Target, a bacterial four helix bundle protein: MTDAEDLRGRTKAFALRVIVMYSALSRRDPAQVLGRQVLRSATSVGANYREAQRGRSKAEFIAKIGDCLKELDETAYWLALLEEAAIVPAAKLVALRDECNQLLAIFTAISKKAKG

Starting minibinder, 76 residues: MAELIFEAINKLAKEVDDEDEVYAAIYEMEEQAIIFADEDDEAWYIAWKIAEFFKKAYKKKNGDLTEEDLEKFLKE

The site was a largely helical face of the target, where Leu16, Ile19 and Val20 lay among basic residues such as Arg8, Lys12, Arg17 and Lys92. All structures and binding effects described here were computed, not measured. Substitutions were always made in the binder, and each variant was built on and compared with the running best.

The starting design had no reliable pose, so its contacts were unknown. The first variant put leucine in place of Ala25 and valine in place of Ile26, both in helix 2. The pair was predicted to stabilize the complex greatly and became the running best. Leu25 packed against target Lys12, Ala13 and Leu16, while Val26 made no lasting contact. The larger nonpolar side chain at 25 plausibly supplied an anchor, though it was not tested alone.

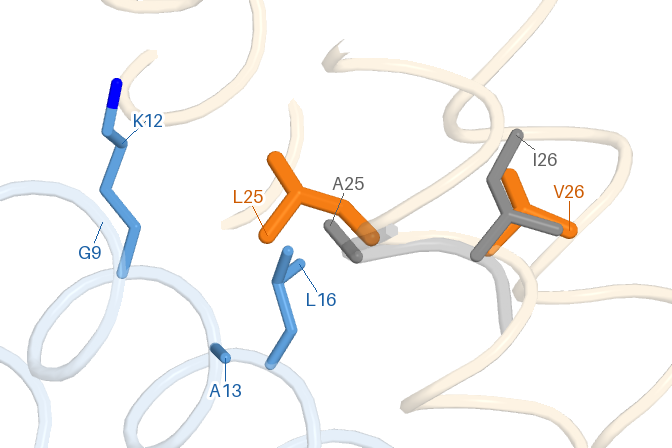
Leucine in place of Ala25 and valine in place of Ile26 near target Lys12, Ala13 and Leu16, with old side chains gray, new ones orange and target residues blue. Only one of the repeated predictions is pictured each time, with dashes for its possible hydrogen bonds; the text counts only contacts that most of the models share.

Glutamate went in place of Asp17, a loop residue with no consistent target contact. Predicted stability was essentially unchanged, and aspartate stayed. Glu17 formed a salt bridge with target Arg8 but also approached target Glu5, so attraction and repulsion may have cancelled.

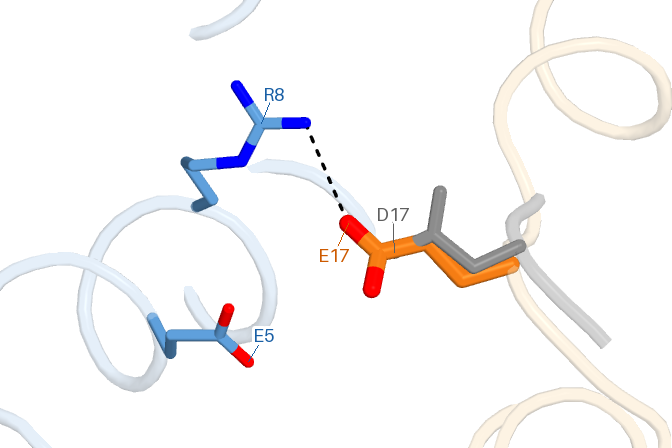
Glutamate in place of Asp17, with target Glu5 and Arg8.

Gln32, in helix 2, hydrogen-bonded to target Arg17 and lay against it, Val20 and Leu96. Glutamate in its place was predicted to stabilize the complex and was carried forward. Glu32 kept the packing and made a salt bridge with Arg17. Adding charge without changing shape apparently outweighed the loss of a backbone hydrogen bond between binder Phe36 and target Lys92.

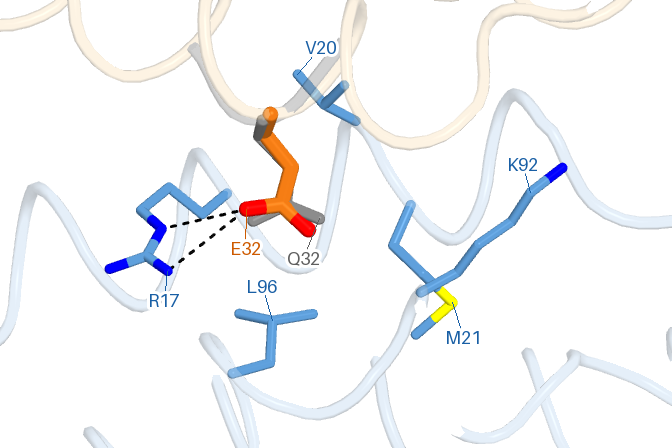
Glutamate in place of Gln32, with target Arg17, Val20 and Leu96.

Next came tyrosine in place of Leu25, which touched target Lys12, Ala13 and Leu16, and glutamine in place of Ala43, which touched target Ala24 from helix 3. The prediction was a less stable complex, so neither was kept. Tyr25 additionally reached target Gly9, and Gln43 hydrogen-bonded to the Ala24 backbone. Target Lys12 lost its salt bridge with binder Glu21 and paired with binder Glu15. The new contacts did not explain the decline, though the ring may have crowded Lys12.

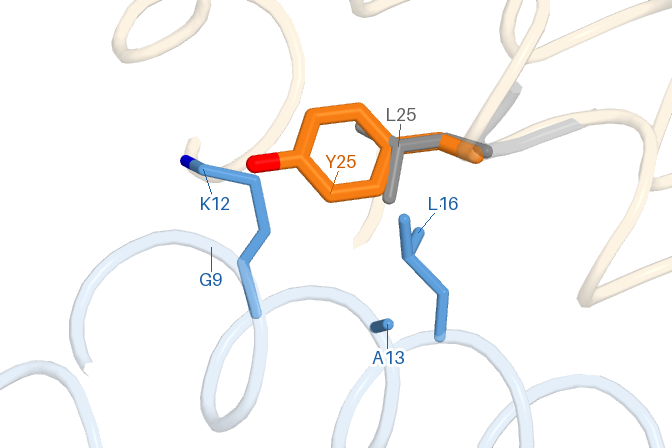
Tyrosine in place of Leu25, with target Gly9, Lys12, Ala13 and Leu16.

In helix 1, Leu12 rested on target Ala15 and Leu16; in helix 2, Glu21 formed a salt bridge with target Lys12. Alanine in place of Leu12 and histidine in place of Glu21 were predicted to destabilize the complex severely and were dropped. No reliable pose remained, perhaps because nonpolar bulk and a charge pair were removed together.

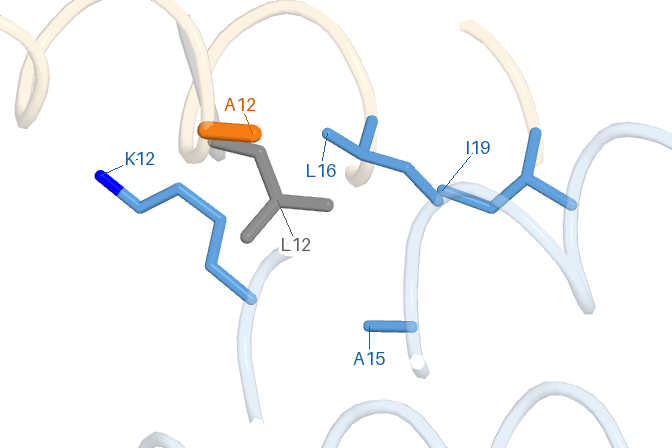
Alanine in place of Leu12, with target Lys12, Ala15, Leu16 and Ile19.

Another variant put valine in place of the same Leu12, methionine in place of Phe36 and leucine in place of Ala47. Phe36 had contacted target Met21, Ala24, Val88 and Lys92, while Ala47, in helix 3, only grazed target Val20, Ser23 and Ala24. Predicted to stabilize the complex, this set became the running best. Val12 lay on target Lys12 and Leu16. Met36 gave up Val88 but made a backbone hydrogen bond with Lys92, and Leu47 packed where alanine had fallen short. Binder Ala8 and Lys11 also gained contact with target Leu39 and Thr43, respectively, while binder Leu4 left Leu39 and binder Asp38 lost its salt bridge with Lys92. A closer overall fit seemed likely, but no substitution could be credited alone.

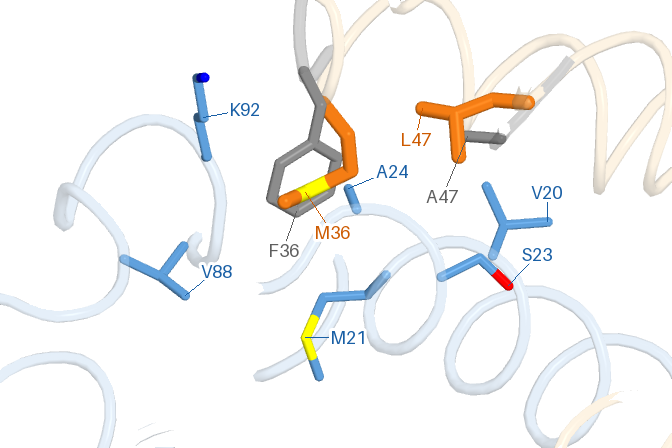
Methionine in place of Phe36 and leucine in place of Ala47, with target Val20, Met21, Ser23, Ala24 and Lys92.

Glu15, in helix 1, had a salt bridge with target Arg50 and backbone hydrogen bonds with it and target Lys12. Leucine went in its place, with lysine in place of Glu30 and tyrosine in place of Ile46, neither of which regularly touched the target. A large destabilization was predicted, and the variant was discarded. Its placement was uncertain; the shift toward positive charge may have suited this basic site poorly.

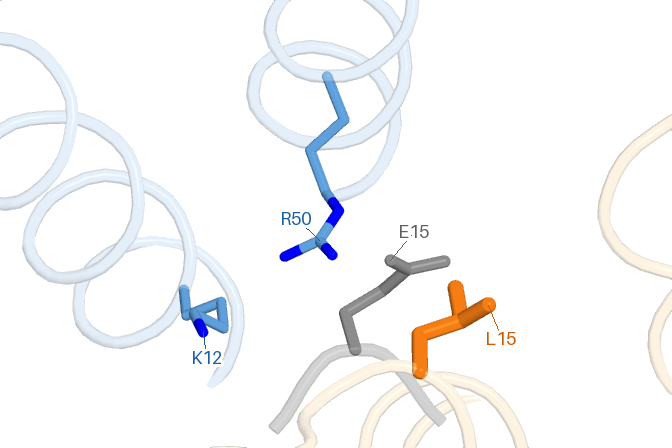
Leucine in place of Glu15, overlaid on the earlier pose, with target Lys12 and Arg50.

By now Asp17 formed a salt bridge with target Arg8. Glutamate was tried in its place again, with proline in place of Asp41, a helix 3 residue without steady target contact. The pair was predicted to destabilize the complex sharply and was set aside. No dependable pose emerged. Proline can disrupt a helix and was the likelier cause, since Glu17 had been neutral, although in an earlier background.

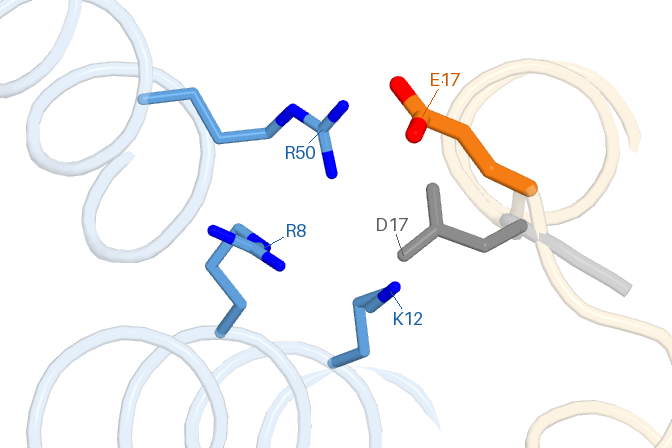
Glutamate in place of Asp17, overlaid on the earlier pose, with target Arg8, Lys12 and Arg50.

Asparagine in place of Leu25, on the target's Lys12, Ala13 and Leu16, was combined with phenylalanine in place of Leu47, on its Val20, Ser23 and Ala24. The modelled complex was far less stable, so both leucines stayed. The binder had no clear placement. Asparagine may have been too polar for its patch, or phenylalanine too bulky.

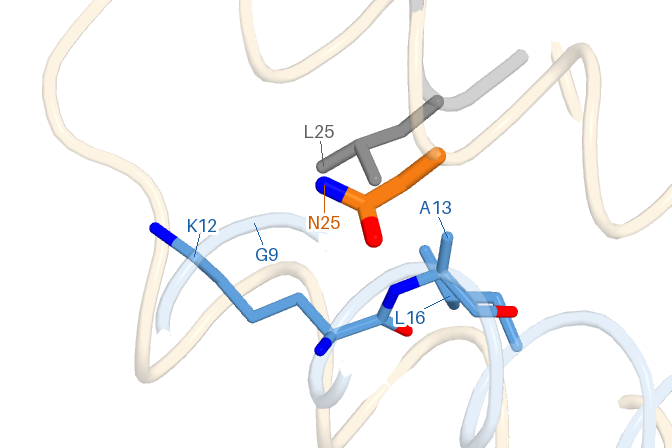
Asparagine in place of Leu25, overlaid on the earlier pose, with target Lys12, Ala13 and Leu16.

Tyrosine went in place of Leu4, valine in place of Leu47 and lysine in place of Phe54. The old residues touched target Tyr22 and Arg36, the Val20 patch, and Leu16, respectively. This set was predicted to destabilize the complex greatly and was not retained. Without a trustworthy pose the cause was unclear, although lysine would have brought charge against nonpolar Leu16.

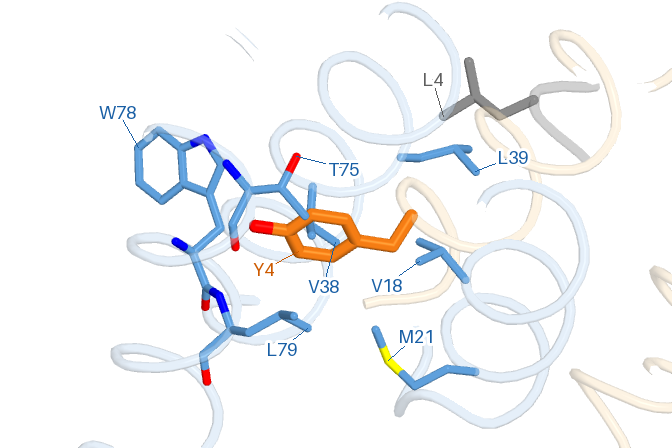
Tyrosine in place of Leu4, overlaid on the earlier pose, with target Val18, Met21, Val38 and Leu39.

Val12 and Leu25 both covered target Lys12 and Leu16, and Glu32 paired with target Arg17. Serine in place of Val12, with arginine in place of both Leu25 and Glu32, brought a steep predicted loss of stability and was rejected. The pose became unreliable, probably because nonpolar cover was lost and positive charges faced Lys12 and Arg17.

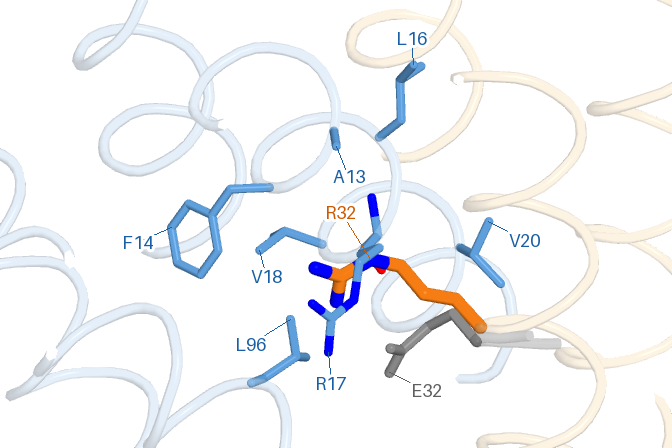
Arginine in place of Glu32, overlaid on the earlier pose, with target Arg17, Val20 and Leu96.

Leucine in place of Glu15, the partner of target Arg50, was then tested alone. It was predicted neither to stabilize nor to destabilize the complex appreciably, and the running best stood. Leu15 retained the backbone hydrogen bonds and packed against target Lys12 and Arg50, while binder Lys11 gained a hydrogen bond to target Thr43. The salt bridge thus seemed replaceable, suggesting that the earlier loss involved Lys30 or Tyr46.

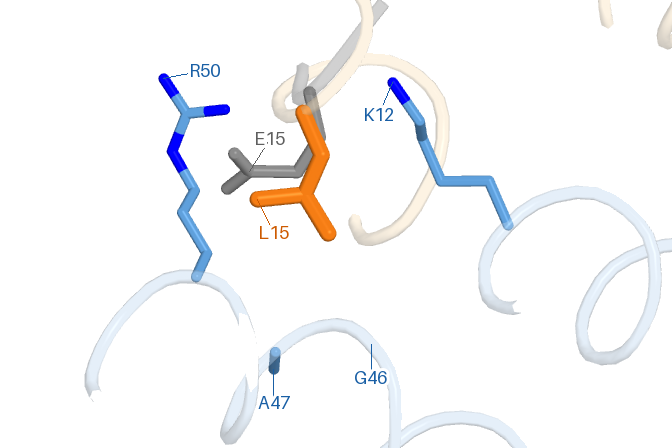
Leucine in place of Glu15, with target Lys12 and Arg50.

Arginine went in place of Glu21, which paired with target Lys12, and asparagine in place of Met36, which lay on target Met21, Ala24 and Lys92. The prediction was severe destabilization, and neither was adopted. No pose could be trusted. Repulsion from Lys12 or lost nonpolar packing could each have contributed.

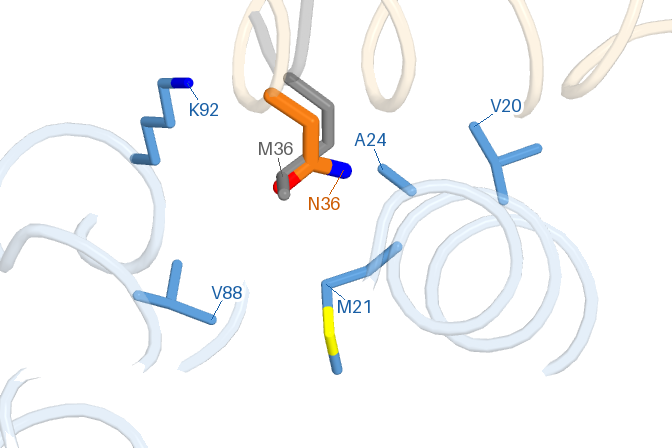
Asparagine in place of Met36, overlaid on the earlier pose, with target Met21, Ala24 and Lys92.

Glu28, in helix 2, leaned on target Ala13 and Arg17. Alanine in its place was predicted to destabilize the complex, so glutamate stayed. Ala28 touched only Arg17, and binder Asp38 lost contact with target Lys92. Glutamate's reach, and perhaps its charge, appeared useful even without a salt bridge.

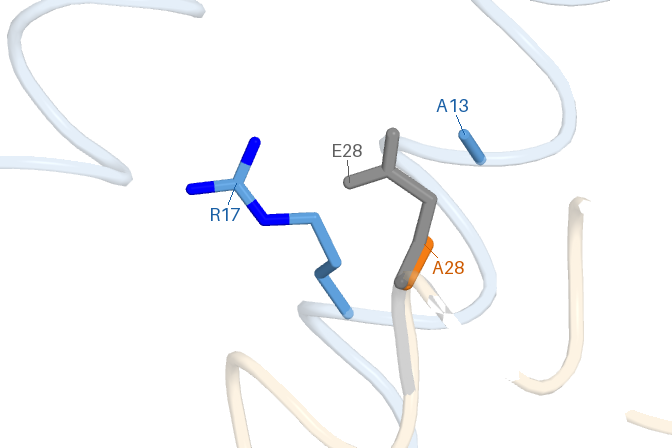
Alanine in place of Glu28, with target Ala13 and Arg17.

Threonine in place of that Glu28 came with isoleucine in place of Leu47, on the target's Val20 patch, and valine in place of Ile50, on target Ser23. Together they were predicted to destabilize the complex greatly and were dropped. Thr28 lost target Ala13, Ile47 held only Val20, and Val50 merely brushed target Ile19 and Ser23. Shorter or differently branched side chains apparently left the interface underfilled.

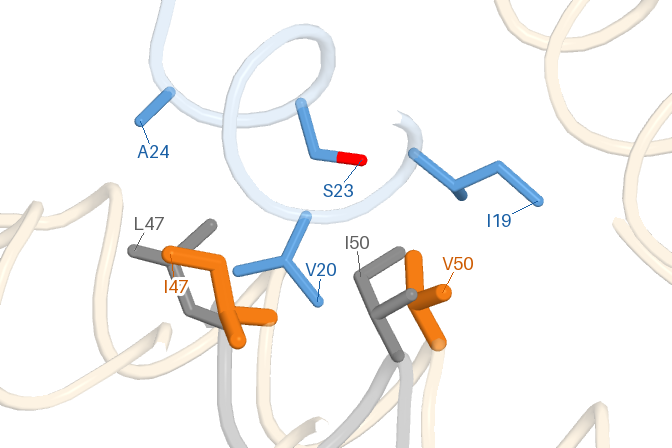
Isoleucine in place of Leu47 and valine in place of Ile50, with target Ile19, Val20, Ser23 and Ala24.

Arginine in place of Leu25, still on target Lys12, Ala13 and Leu16, was tried by itself. A large destabilization was predicted, and leucine remained. This substitution sufficed to leave the pose uncertain, probably by putting positive charge beside Lys12 where nonpolar packing was needed.

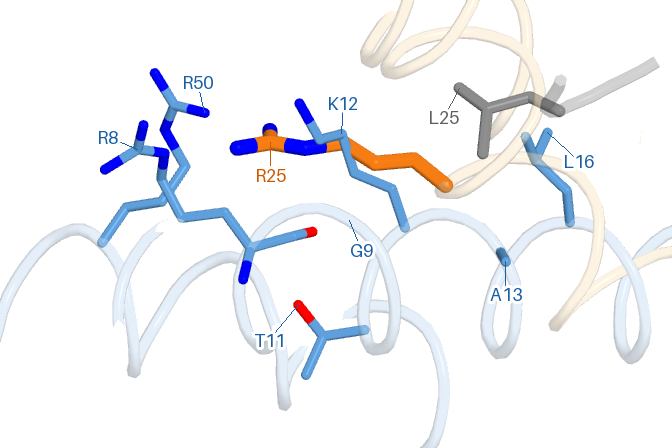
Arginine in place of Leu25, overlaid on the earlier pose, with target Lys12, Ala13 and Leu16.

Asparagine in place of Leu4, which touched target Tyr22 and Arg36, accompanied leucine in place of Asp17, the partner of target Arg8. Predicted stability fell steeply, and the running best was unchanged. The binder found no convincing placement, possibly from losing both packing and a salt bridge.

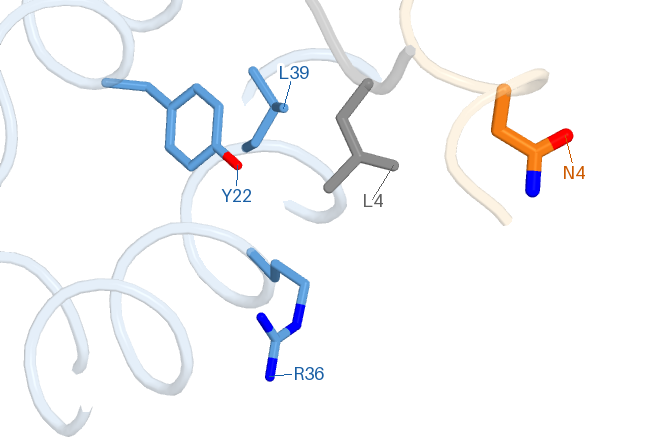
Asparagine in place of Leu4, overlaid on the earlier pose, with target Tyr22, Arg36 and Leu39.

Threonine went in place of Val12, on target Lys12 and Leu16, and lysine in place of Glu32, paired with target Arg17. These were predicted to destabilize the complex strongly and were discarded. No reliable pose survived. Charge reversal beside Arg17 was a plausible cause, though threonine's hydroxyl may also have hurt.

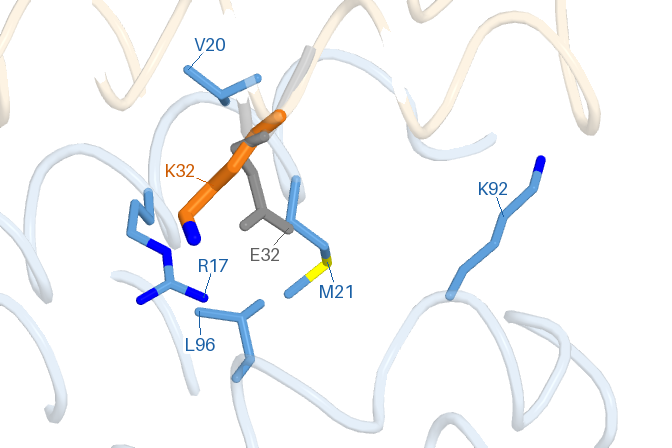
Lysine in place of Glu32, overlaid on the earlier pose, with target Arg17, Val20 and Leu96.

The overall best carried Val12, Leu25, Val26, Glu32, Met36 and Leu47, and was predicted with a confident interface to form a far more stable complex than the start.

Final sequence: MAELIFEAINKVAKEVDDEDEVYALVYEMEEEAIIMADEDDEAWYILWKIAEFFKKAYKKKNGDLTEEDLEKFLKE

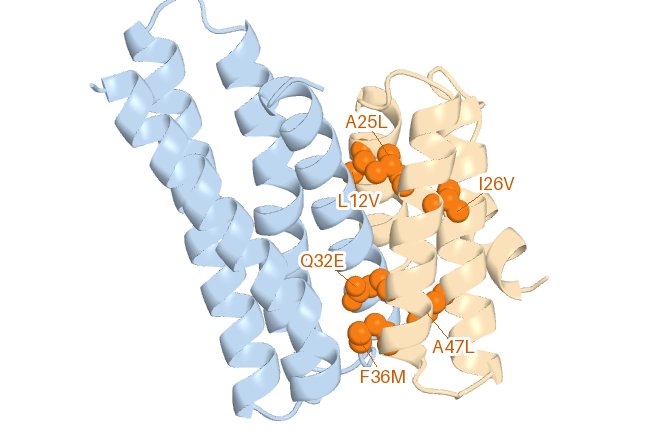
The final complex, with the target pale blue, the binder pale orange and side chains differing from the start as orange spheres.

For this target, the predictions favored nonpolar packing bordered by acidic side chains. Binder Leu25, Val12, Met29 and Phe54 covered target Leu16, Leu47 and Met36 lay over the target's Val20 to Ala24 stretch, and helix 1 extended the packing to target Ile19 and Tyr22. Binder Glu32 opposite target Arg17 and the long Glu28 beside it had direct support from single substitutions. Binder Glu21 and Asp17, facing target Lys12 and Arg8, were supported less directly, and position 15 accepted glutamate or leucine. The predictions disfavored arginine at 25 and a shortened side chain at 28. Combined substitutions also cautioned against positive charge at 21 or 32, polar residues at 4, 12, 25, 36 or 54, aromatic residues at 25 or 47, valine or isoleucine at 47, and proline in helix 3.